Side-chain replacements in a minibinder against a Pseudomonas DUF3630 protein

A phenylalanine, set beside a proline in a loop, marks the site studied here on a DUF3630 domain-containing protein from Pseudomonas. A helical minibinder of 68 residues was modelled against it.

Target sequence: MKNKIPPSELSIEKMHSGRSCLNLTSSVDWECFPDYADFILELLGGSIISKSDGADVRIWEVLIDNEYFFLAFDDFPVMITLESKSPQGDDYLPAFKALLVEKS

Starting binder: QSKAERLARALERLRGLADRNGVDPAKADAIMRELRAEVADYLENGEGISEHSFVRHLRFRVVAVINQ

Folding the sequences together gives this model.
């Protein structure tokens, strides 16, 4: 079952690409990622645009507040993240984090 | 476990990914040399860069070789 969002796992980091990401959880596995994604997007008011599943990653494009993000699952190390694709997206992440903290 | 130890294990897993997907051994050797150099650089100069995103970057490099 998808649990509450543990606030201690919510953190904003710089990615290798230079964009920002919001780390969500390391406690949800590959099989549970779809249900978790639905849960997160319901809380943020977003929708899934497309899904791309690879060997060790799932990278789903999502639309939130008229801006595109990647909602991603990495298998090693396990982590689910909401990733910015633009400077505008970088600026949304603190508000998303705050909203998720509030609803946890 | 230290960051260096975690990244060494990630490299082992990435070599395994290449091998089980049939990457020619010479090509696998070549990409792994490049990735080890990237890891060394990350350990020295990668402060502030997310470790999981760095590992995903390495994974995509291996996947690109697999898909050639």
């Amino acid at each position: 079952m998808k649990n509450k969002i543990p606030p201690s796992e919510l953190s904003i980091e710089k990615m290798h690409s230079g964009r920002s990401c919001l780390n969500l959880t390391s406690s949800v596995d590959w099989e549970c990622f779809p249900d978790y994604a639905d849960f997160i997007l319901e809380l943020l008011g977003g929708s899934i645009i497309s899904k791309s599943d690879g060997a060790d990653v799932r990278i789903w494009e999502v639309l939130i507040d008229n801006e595109y993000f990647f909602l991603a699952f990495d298998d090693f190390p396990v982590m689910i993240t909401l990733e910015s694709k633009s400077p505008q997206g970088d600026d949304y992440l603190p508000a998303f984090k705050a909203l998720l903290v509030e609803k946890s | 476990q230290s960051k260096a130890e975690r990244l060494a294990r990630a490299l082992e897993r990435l070599r395994g990914l290449a091998d089980r997907n049939g990457v020619d051994p010479a090509k696998a050797d070549a990409i792994m040399r490049e990735l080890r150099a990237e890891v060394a650089d990350y350990l020295e100069n990668g402060e502030g860069i997310s470790e999981h995103s760095f590992v995903r970057h390495l994974r995509f490099r291996v996947v690109a070789v697999i898909n050639q």

In the starting model, the binder's first helix lay against that phenylalanine, Phe76. A binder loop ran along the target strand carrying Glu13 and Lys14, and the third helix faced a surface that mixed nonpolar residues (Met15, Pro77, Met79) with acidic ones (Asp56, Asp74, Glu83). All structures and effects described here came from computation, and none was measured in an experiment. Each variant was compared with the reference, meaning the best design up to that point.

1. H52V+R59Y was predicted to weaken binding greatly. In the binder's third helix, His52 had hydrogen-bonded to the target's Asn23 and Asp74 while resting against Pro77, Met79 and Thr81, and Arg59 had formed salt bridges with the target's Asp56 and Asp74. The variant could not be placed reliably. Valine cannot make those hydrogen bonds and tyrosine lacks the positive charge, so either replacement could have been responsible.

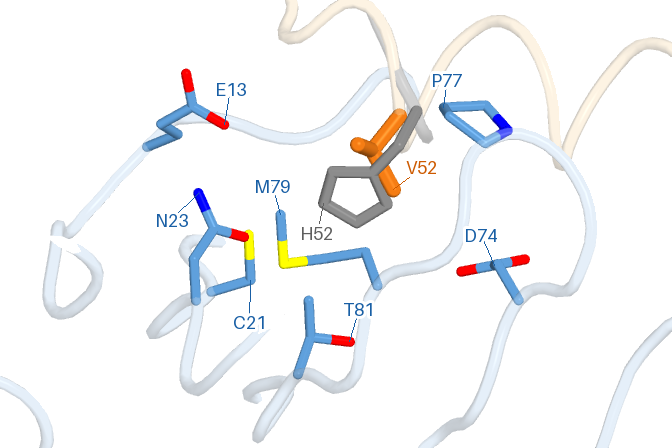
H52V laid onto the reference pose, with the old side chain gray, the new one orange and target residues, including Asn23, Asp74 and Met79, blue. The close-ups each come from a single predicted structure, whose polar contacts are dashed; a bond that most other predictions lack is treated as absent in the text.

2. S50A, in the binder loop, was predicted to strengthen binding. Alanine gave up serine's hydrogen bond to the target's Glu13 but kept the packing there and the backbone hydrogen bond with Lys14. The binder's Gly48 gained its own backbone bond to Lys14, and its Ile49 traded the target's His16 for Met15. The smaller side chain may have let the loop pair more closely with the strand. This variant became the reference.

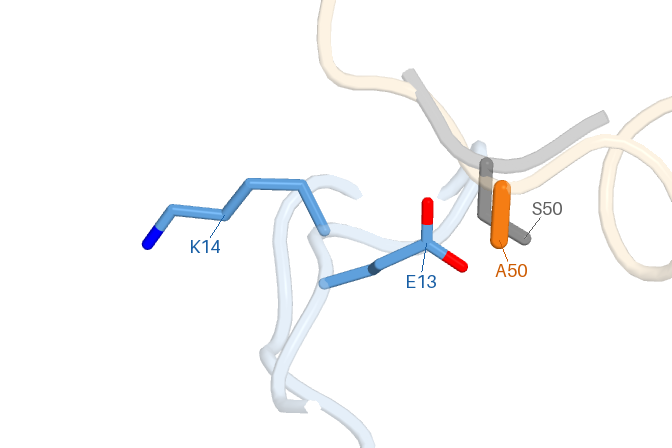
S50A beside the target's Glu13 and Lys14.

3. The R6L+E51D variant was predicted to bind better. In the first helix, Arg6 had only grazed the target's Phe76, whereas leucine lay against both Phe76 and Pro77, nonpolar rings that suit a hydrocarbon side chain. In the third helix, Glu51 had touched Pro77, and the shorter aspartate had no lasting partner. This comparison alone could not divide the credit, and both replacements were carried forward.

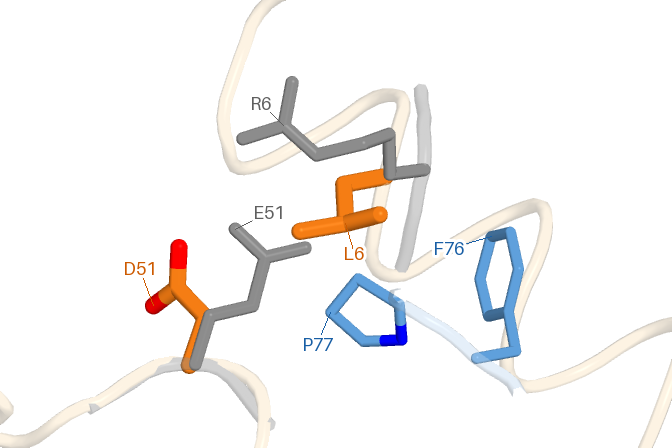
R6L+E51D with the target's Phe76 and Pro77.

4. With A10E+A50V, predicted binding was much weaker. The binder's Ala10 had sat against the target's Phe76, but glutamate found no stable contact. The binder shifted, and its residue 50 left Glu13 and Lys14 for Phe76, while its Arg9 and Arg13 came off that ring. New contacts with the target's Ser52, Asp53 and Asp56 evidently did not compensate. Either alanine may have occupied a space too tight for its replacement.

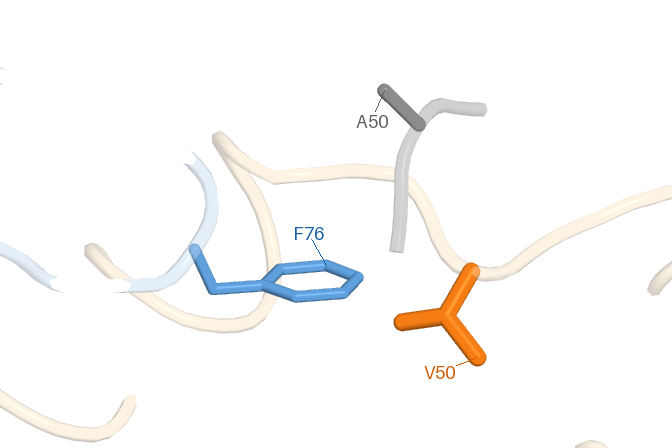
A50V and the target's Phe76, with the reference binder laid onto the new pose.

5. H52Y+F54N was predicted to bind far worse, and modelling gave no dependable arrangement of the complex. The binder's Phe54 had only brushed the target's His16, whereas His52 had bonded to Asn23 and Asp74. A bulky tyrosine in the histidine's place was a plausible cause, although asparagine at 54 could also have unsettled the binder's own helix.

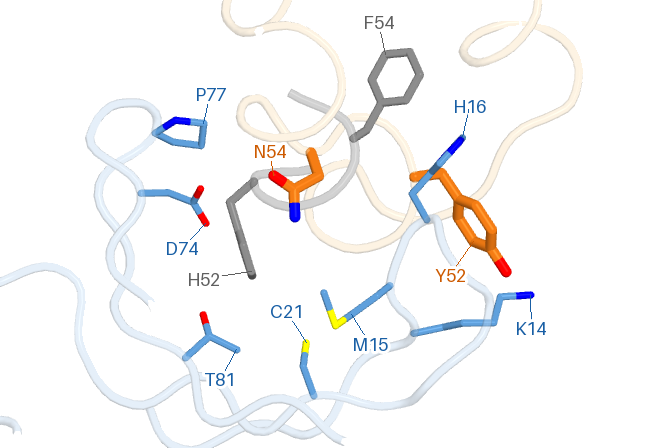
H52Y+F54N laid onto the reference pose, near target residues including His16, Asp74 and Pro77.

6. L6R, which restored the starting residue, was predicted to weaken binding sharply. Leucine's packing against the target's Phe76 and Pro77 gave way to a glancing touch on Phe76. Because the binder's Asp51 stayed in place, this variant isolated position 6 and suggested that covering the two rings with a nonpolar side chain mattered in its own right.

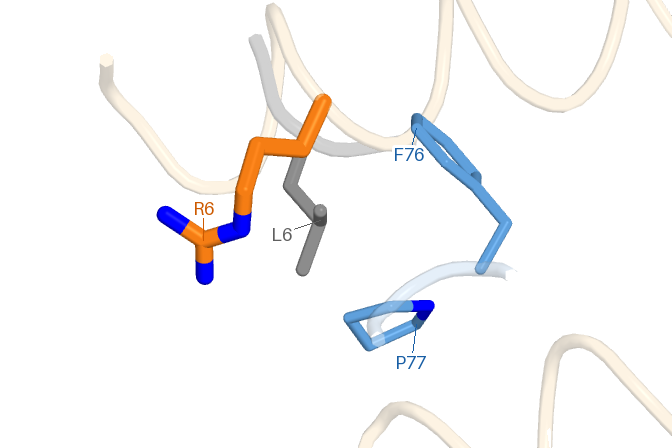
L6R next to the target's Phe76 and Pro77.

7. S53N, in the third helix, was predicted to make binding much weaker. Serine had touched the target's Met15 and hydrogen-bonded to the backbone of His16. Asparagine still touched Met15 but bonded to the backbone of Lys14 instead. The pose moved, and the first helix lost contacts with Phe76 and Pro77 while gaining others with Asp53 and Asp56. The larger side chain probably could not fit at the original spacing.

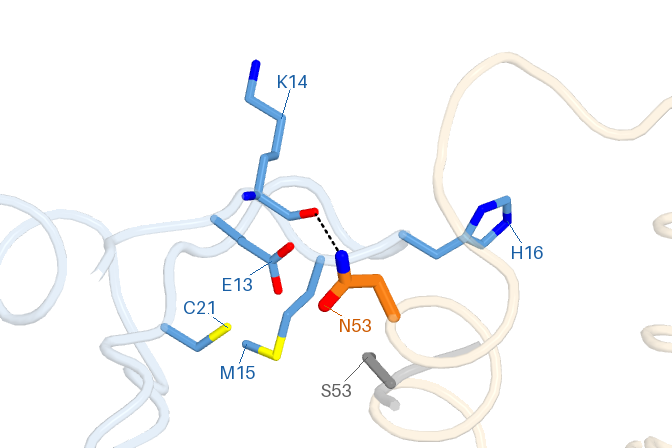
S53N with target residues including Lys14, Met15 and His16.

8. The L6R+R9I variant was predicted to bind far worse. Isoleucine at binder position 9 leaned on the target's Phe76, as arginine had, but Arg6 held neither of leucine's contacts with Phe76 and Pro77. Since L6R alone had been very costly, it could account for the result. Isoleucine did not rescue it, and its own effect remained unknown.

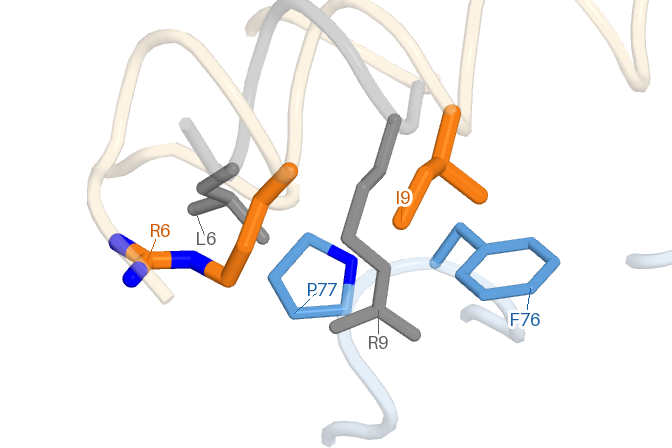
L6R+R9I around the target's Phe76 and Pro77.

9. H52N was predicted to weaken binding. Asparagine preserved the hydrogen bond to the target's Asp74 and the packing against Pro77 and Met79, but lost the bond to Asn23 and the contact with Thr81. An amide can mimic part of a histidine ring, and here it seemed too short to link both polar partners.

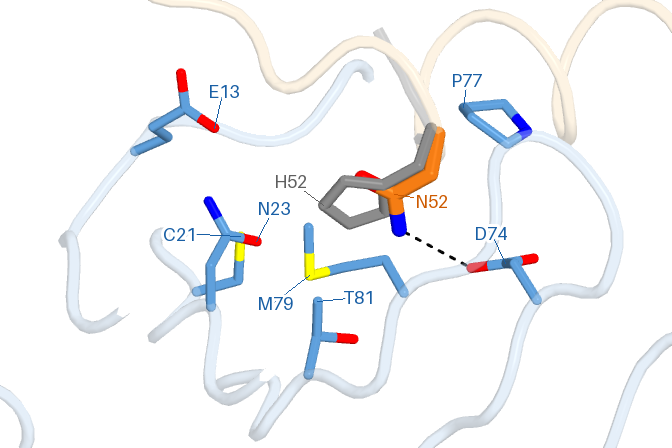
H52N among target residues including Asn23, Asp74 and Thr81.

10. H52Q was predicted to weaken binding severely. No trustworthy pose emerged, so glutamine's contacts could not be compared with histidine's. Glutamine can also donate and accept hydrogen bonds, which suggested that polarity alone was insufficient and that the compact, rigid ring mattered for meeting the target's Asn23 and Asp74.

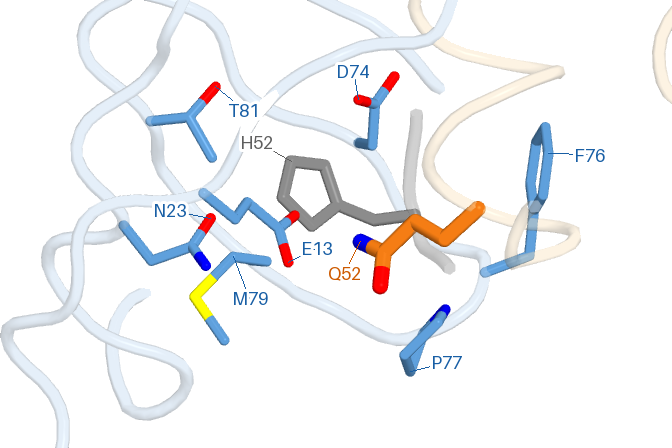
H52Q with target residues including Asn23, Asp74 and Met79.

11. The R59K variant was predicted to bind better. In the reference, the binder's Arg59 rested on the target's Asp56 and Val57, without the salt bridges of the starting model. Lysine kept Val57, touched Ala55 and hydrogen-bonded to its backbone, and formed a salt bridge with Asp75. Elsewhere, the binder's Arg20 paired with Asp56, and its Arg56 and Phe60 reached Val57 and Ile59, respectively. The same charge on a slimmer side chain apparently fitted these acidic loops better, and Lys59 joined the reference.

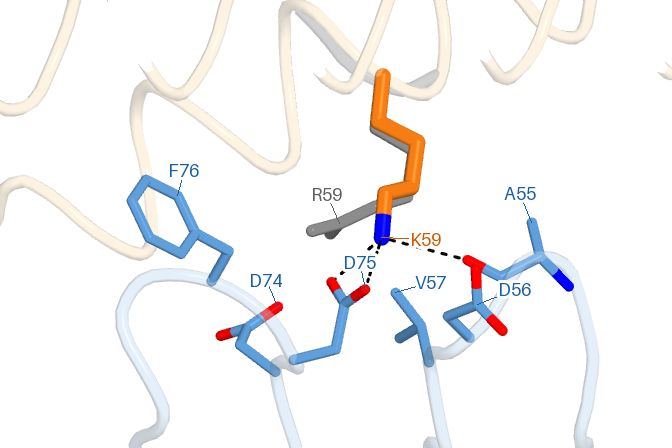
R59K among target residues including Ala55, Asp56, Val57 and Asp75.

12. For V55L, the prediction was much weaker binding. Valine in the third helix had sat on the target's Pro77, while leucine reached Phe76 instead. The binder's His52 also lost its packing against Asp74, and its Arg56 lost Val57. Both valine and leucine are nonpolar, so the likely problem was shape, with the longer side chain disturbing its neighbours' fit.

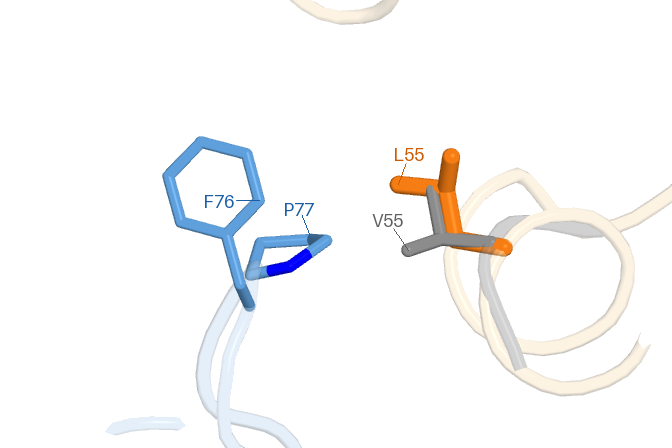
V55L beside the target's Phe76 and Pro77.

13. D51E, a return to the starting residue, was predicted to bind worse. Both side chains made only marginal contact with the target's Pro77, so the contacts did not explain the difference. The result nevertheless supported keeping the aspartate that had arrived together with Leu6.

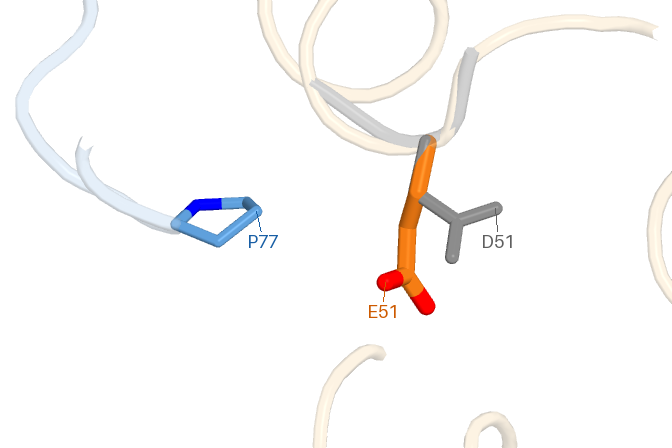
D51E near the target's Pro77.

14. H57Y left predicted binding essentially unchanged. The binder's His57 had both touched and hydrogen-bonded to the target's His16. Tyrosine kept only the packing, and the binder's Phe54 also settled against His16. The hydrogen bond was perhaps worth little, or was offset by the added packing. The reference retained histidine.

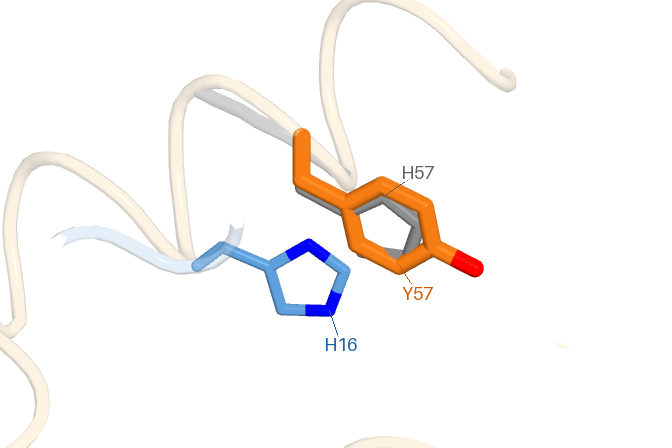
H57Y against the target's His16.

15. L6R, now in the design carrying Lys59, was predicted to weaken binding greatly once more. Arginine made no persistent contact where leucine had covered the target's Phe76 and Pro77. The binder's Val55 gained Phe76, but its Arg9 lost that ring, its Arg20 lost Asp56 and its Arg56 lost Val57. Leucine thus appeared to help seat more than its immediate surroundings.

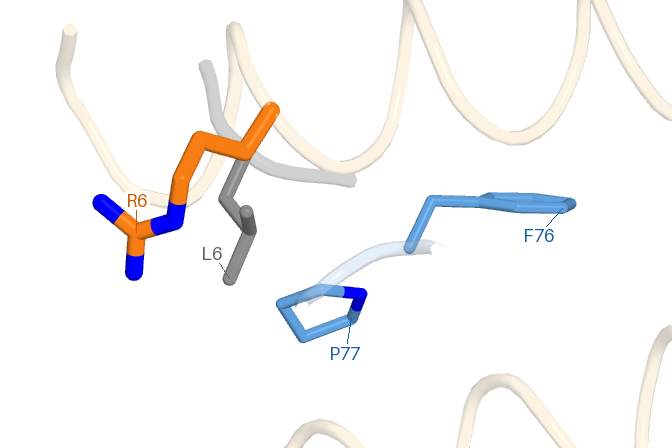
L6R with the target's Phe76 and Pro77.

16. The F60Q variant was predicted to bind worse. Phenylalanine in the third helix had lain against the target's Ile59, and glutamine found no regular partner. The binder's Arg56 lost Val57 and Ile59, and Lys59 took over from Arg20 in pairing with the target's Asp56. A new hydrogen bond from His52 to the target's Thr81 seemingly could not make up for the lost nonpolar cover.

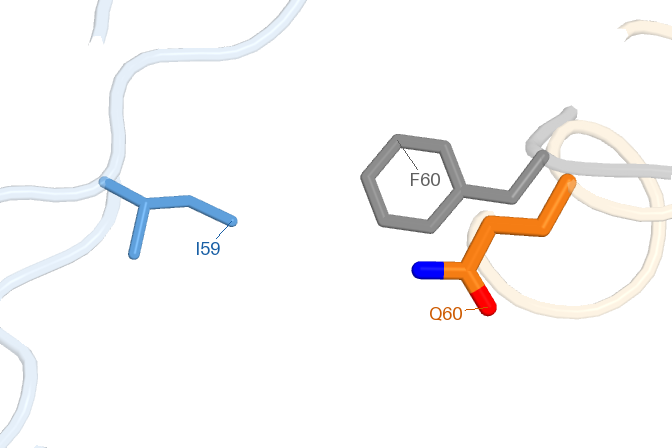
F60Q beside the target's Ile59.

17. A50K was predicted to weaken binding drastically, and the binder could not be positioned with confidence. Alanine had nestled against the target's Glu13 while its backbone bonded to Lys14. Although lysine might in principle pair with that glutamate, its length probably interfered with the close approach of the two backbones.

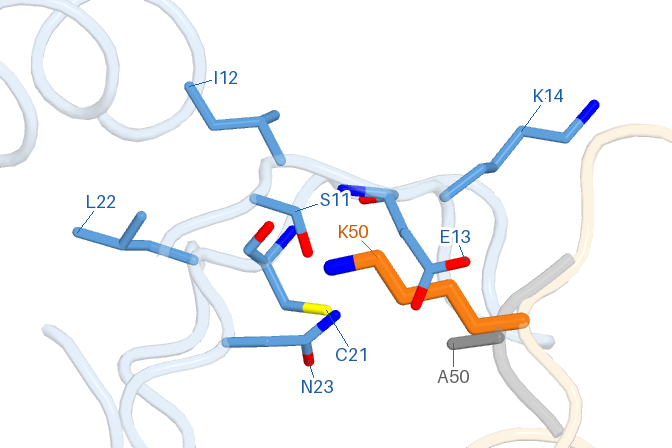
A50K laid onto the reference pose, near target residues including Glu13, Lys14 and Asn23.

The best design overall was variant 11, which carried R6L+S50A+E51D+R59K. It was predicted to bind far better than the starting design, and its interface was modelled with confidence.

Final binder: QSKAELLARALERLRGLADRNGVDPAKADAIMRELRAEVADYLENGEGIADHSFVRHLKFRVVAVINQ

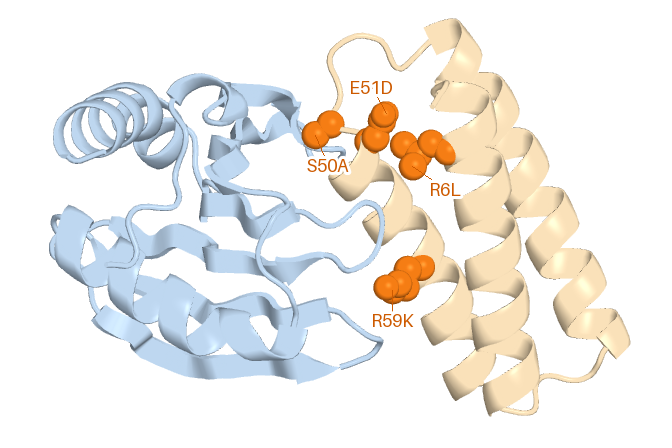
The whole final complex, with the target pale blue, the binder pale orange and the side chains that differ from the start as orange spheres.

For this target, the predictions favored a binder that covered Phe76 and Pro77 with well-fitted nonpolar side chains: leucine at 6 and valine at 55, with Ala10, Arg9 and Arg13 also lining Phe76. They favored histidine at 52, linking the target's Asn23 and Asp74, over every alternative tried. Along the target's Glu13 to His16, they favored small residues, alanine at 50 and serine at 53, which allowed hydrogen bonds to the target backbone.

The target's acidic residues were met by the binder's Arg13, Arg20, Arg56 and Lys59, with lysine preferred to arginine at 59. Phenylalanine at 60 was favored over glutamine beside the target's Ile59, aspartate was preferred to glutamate at 51, and position 57 accepted histidine or tyrosine. The predictions argued against arginine at 6, against replacing His52, and against larger side chains at 50, 53 or 55, even when their chemistry looked compatible.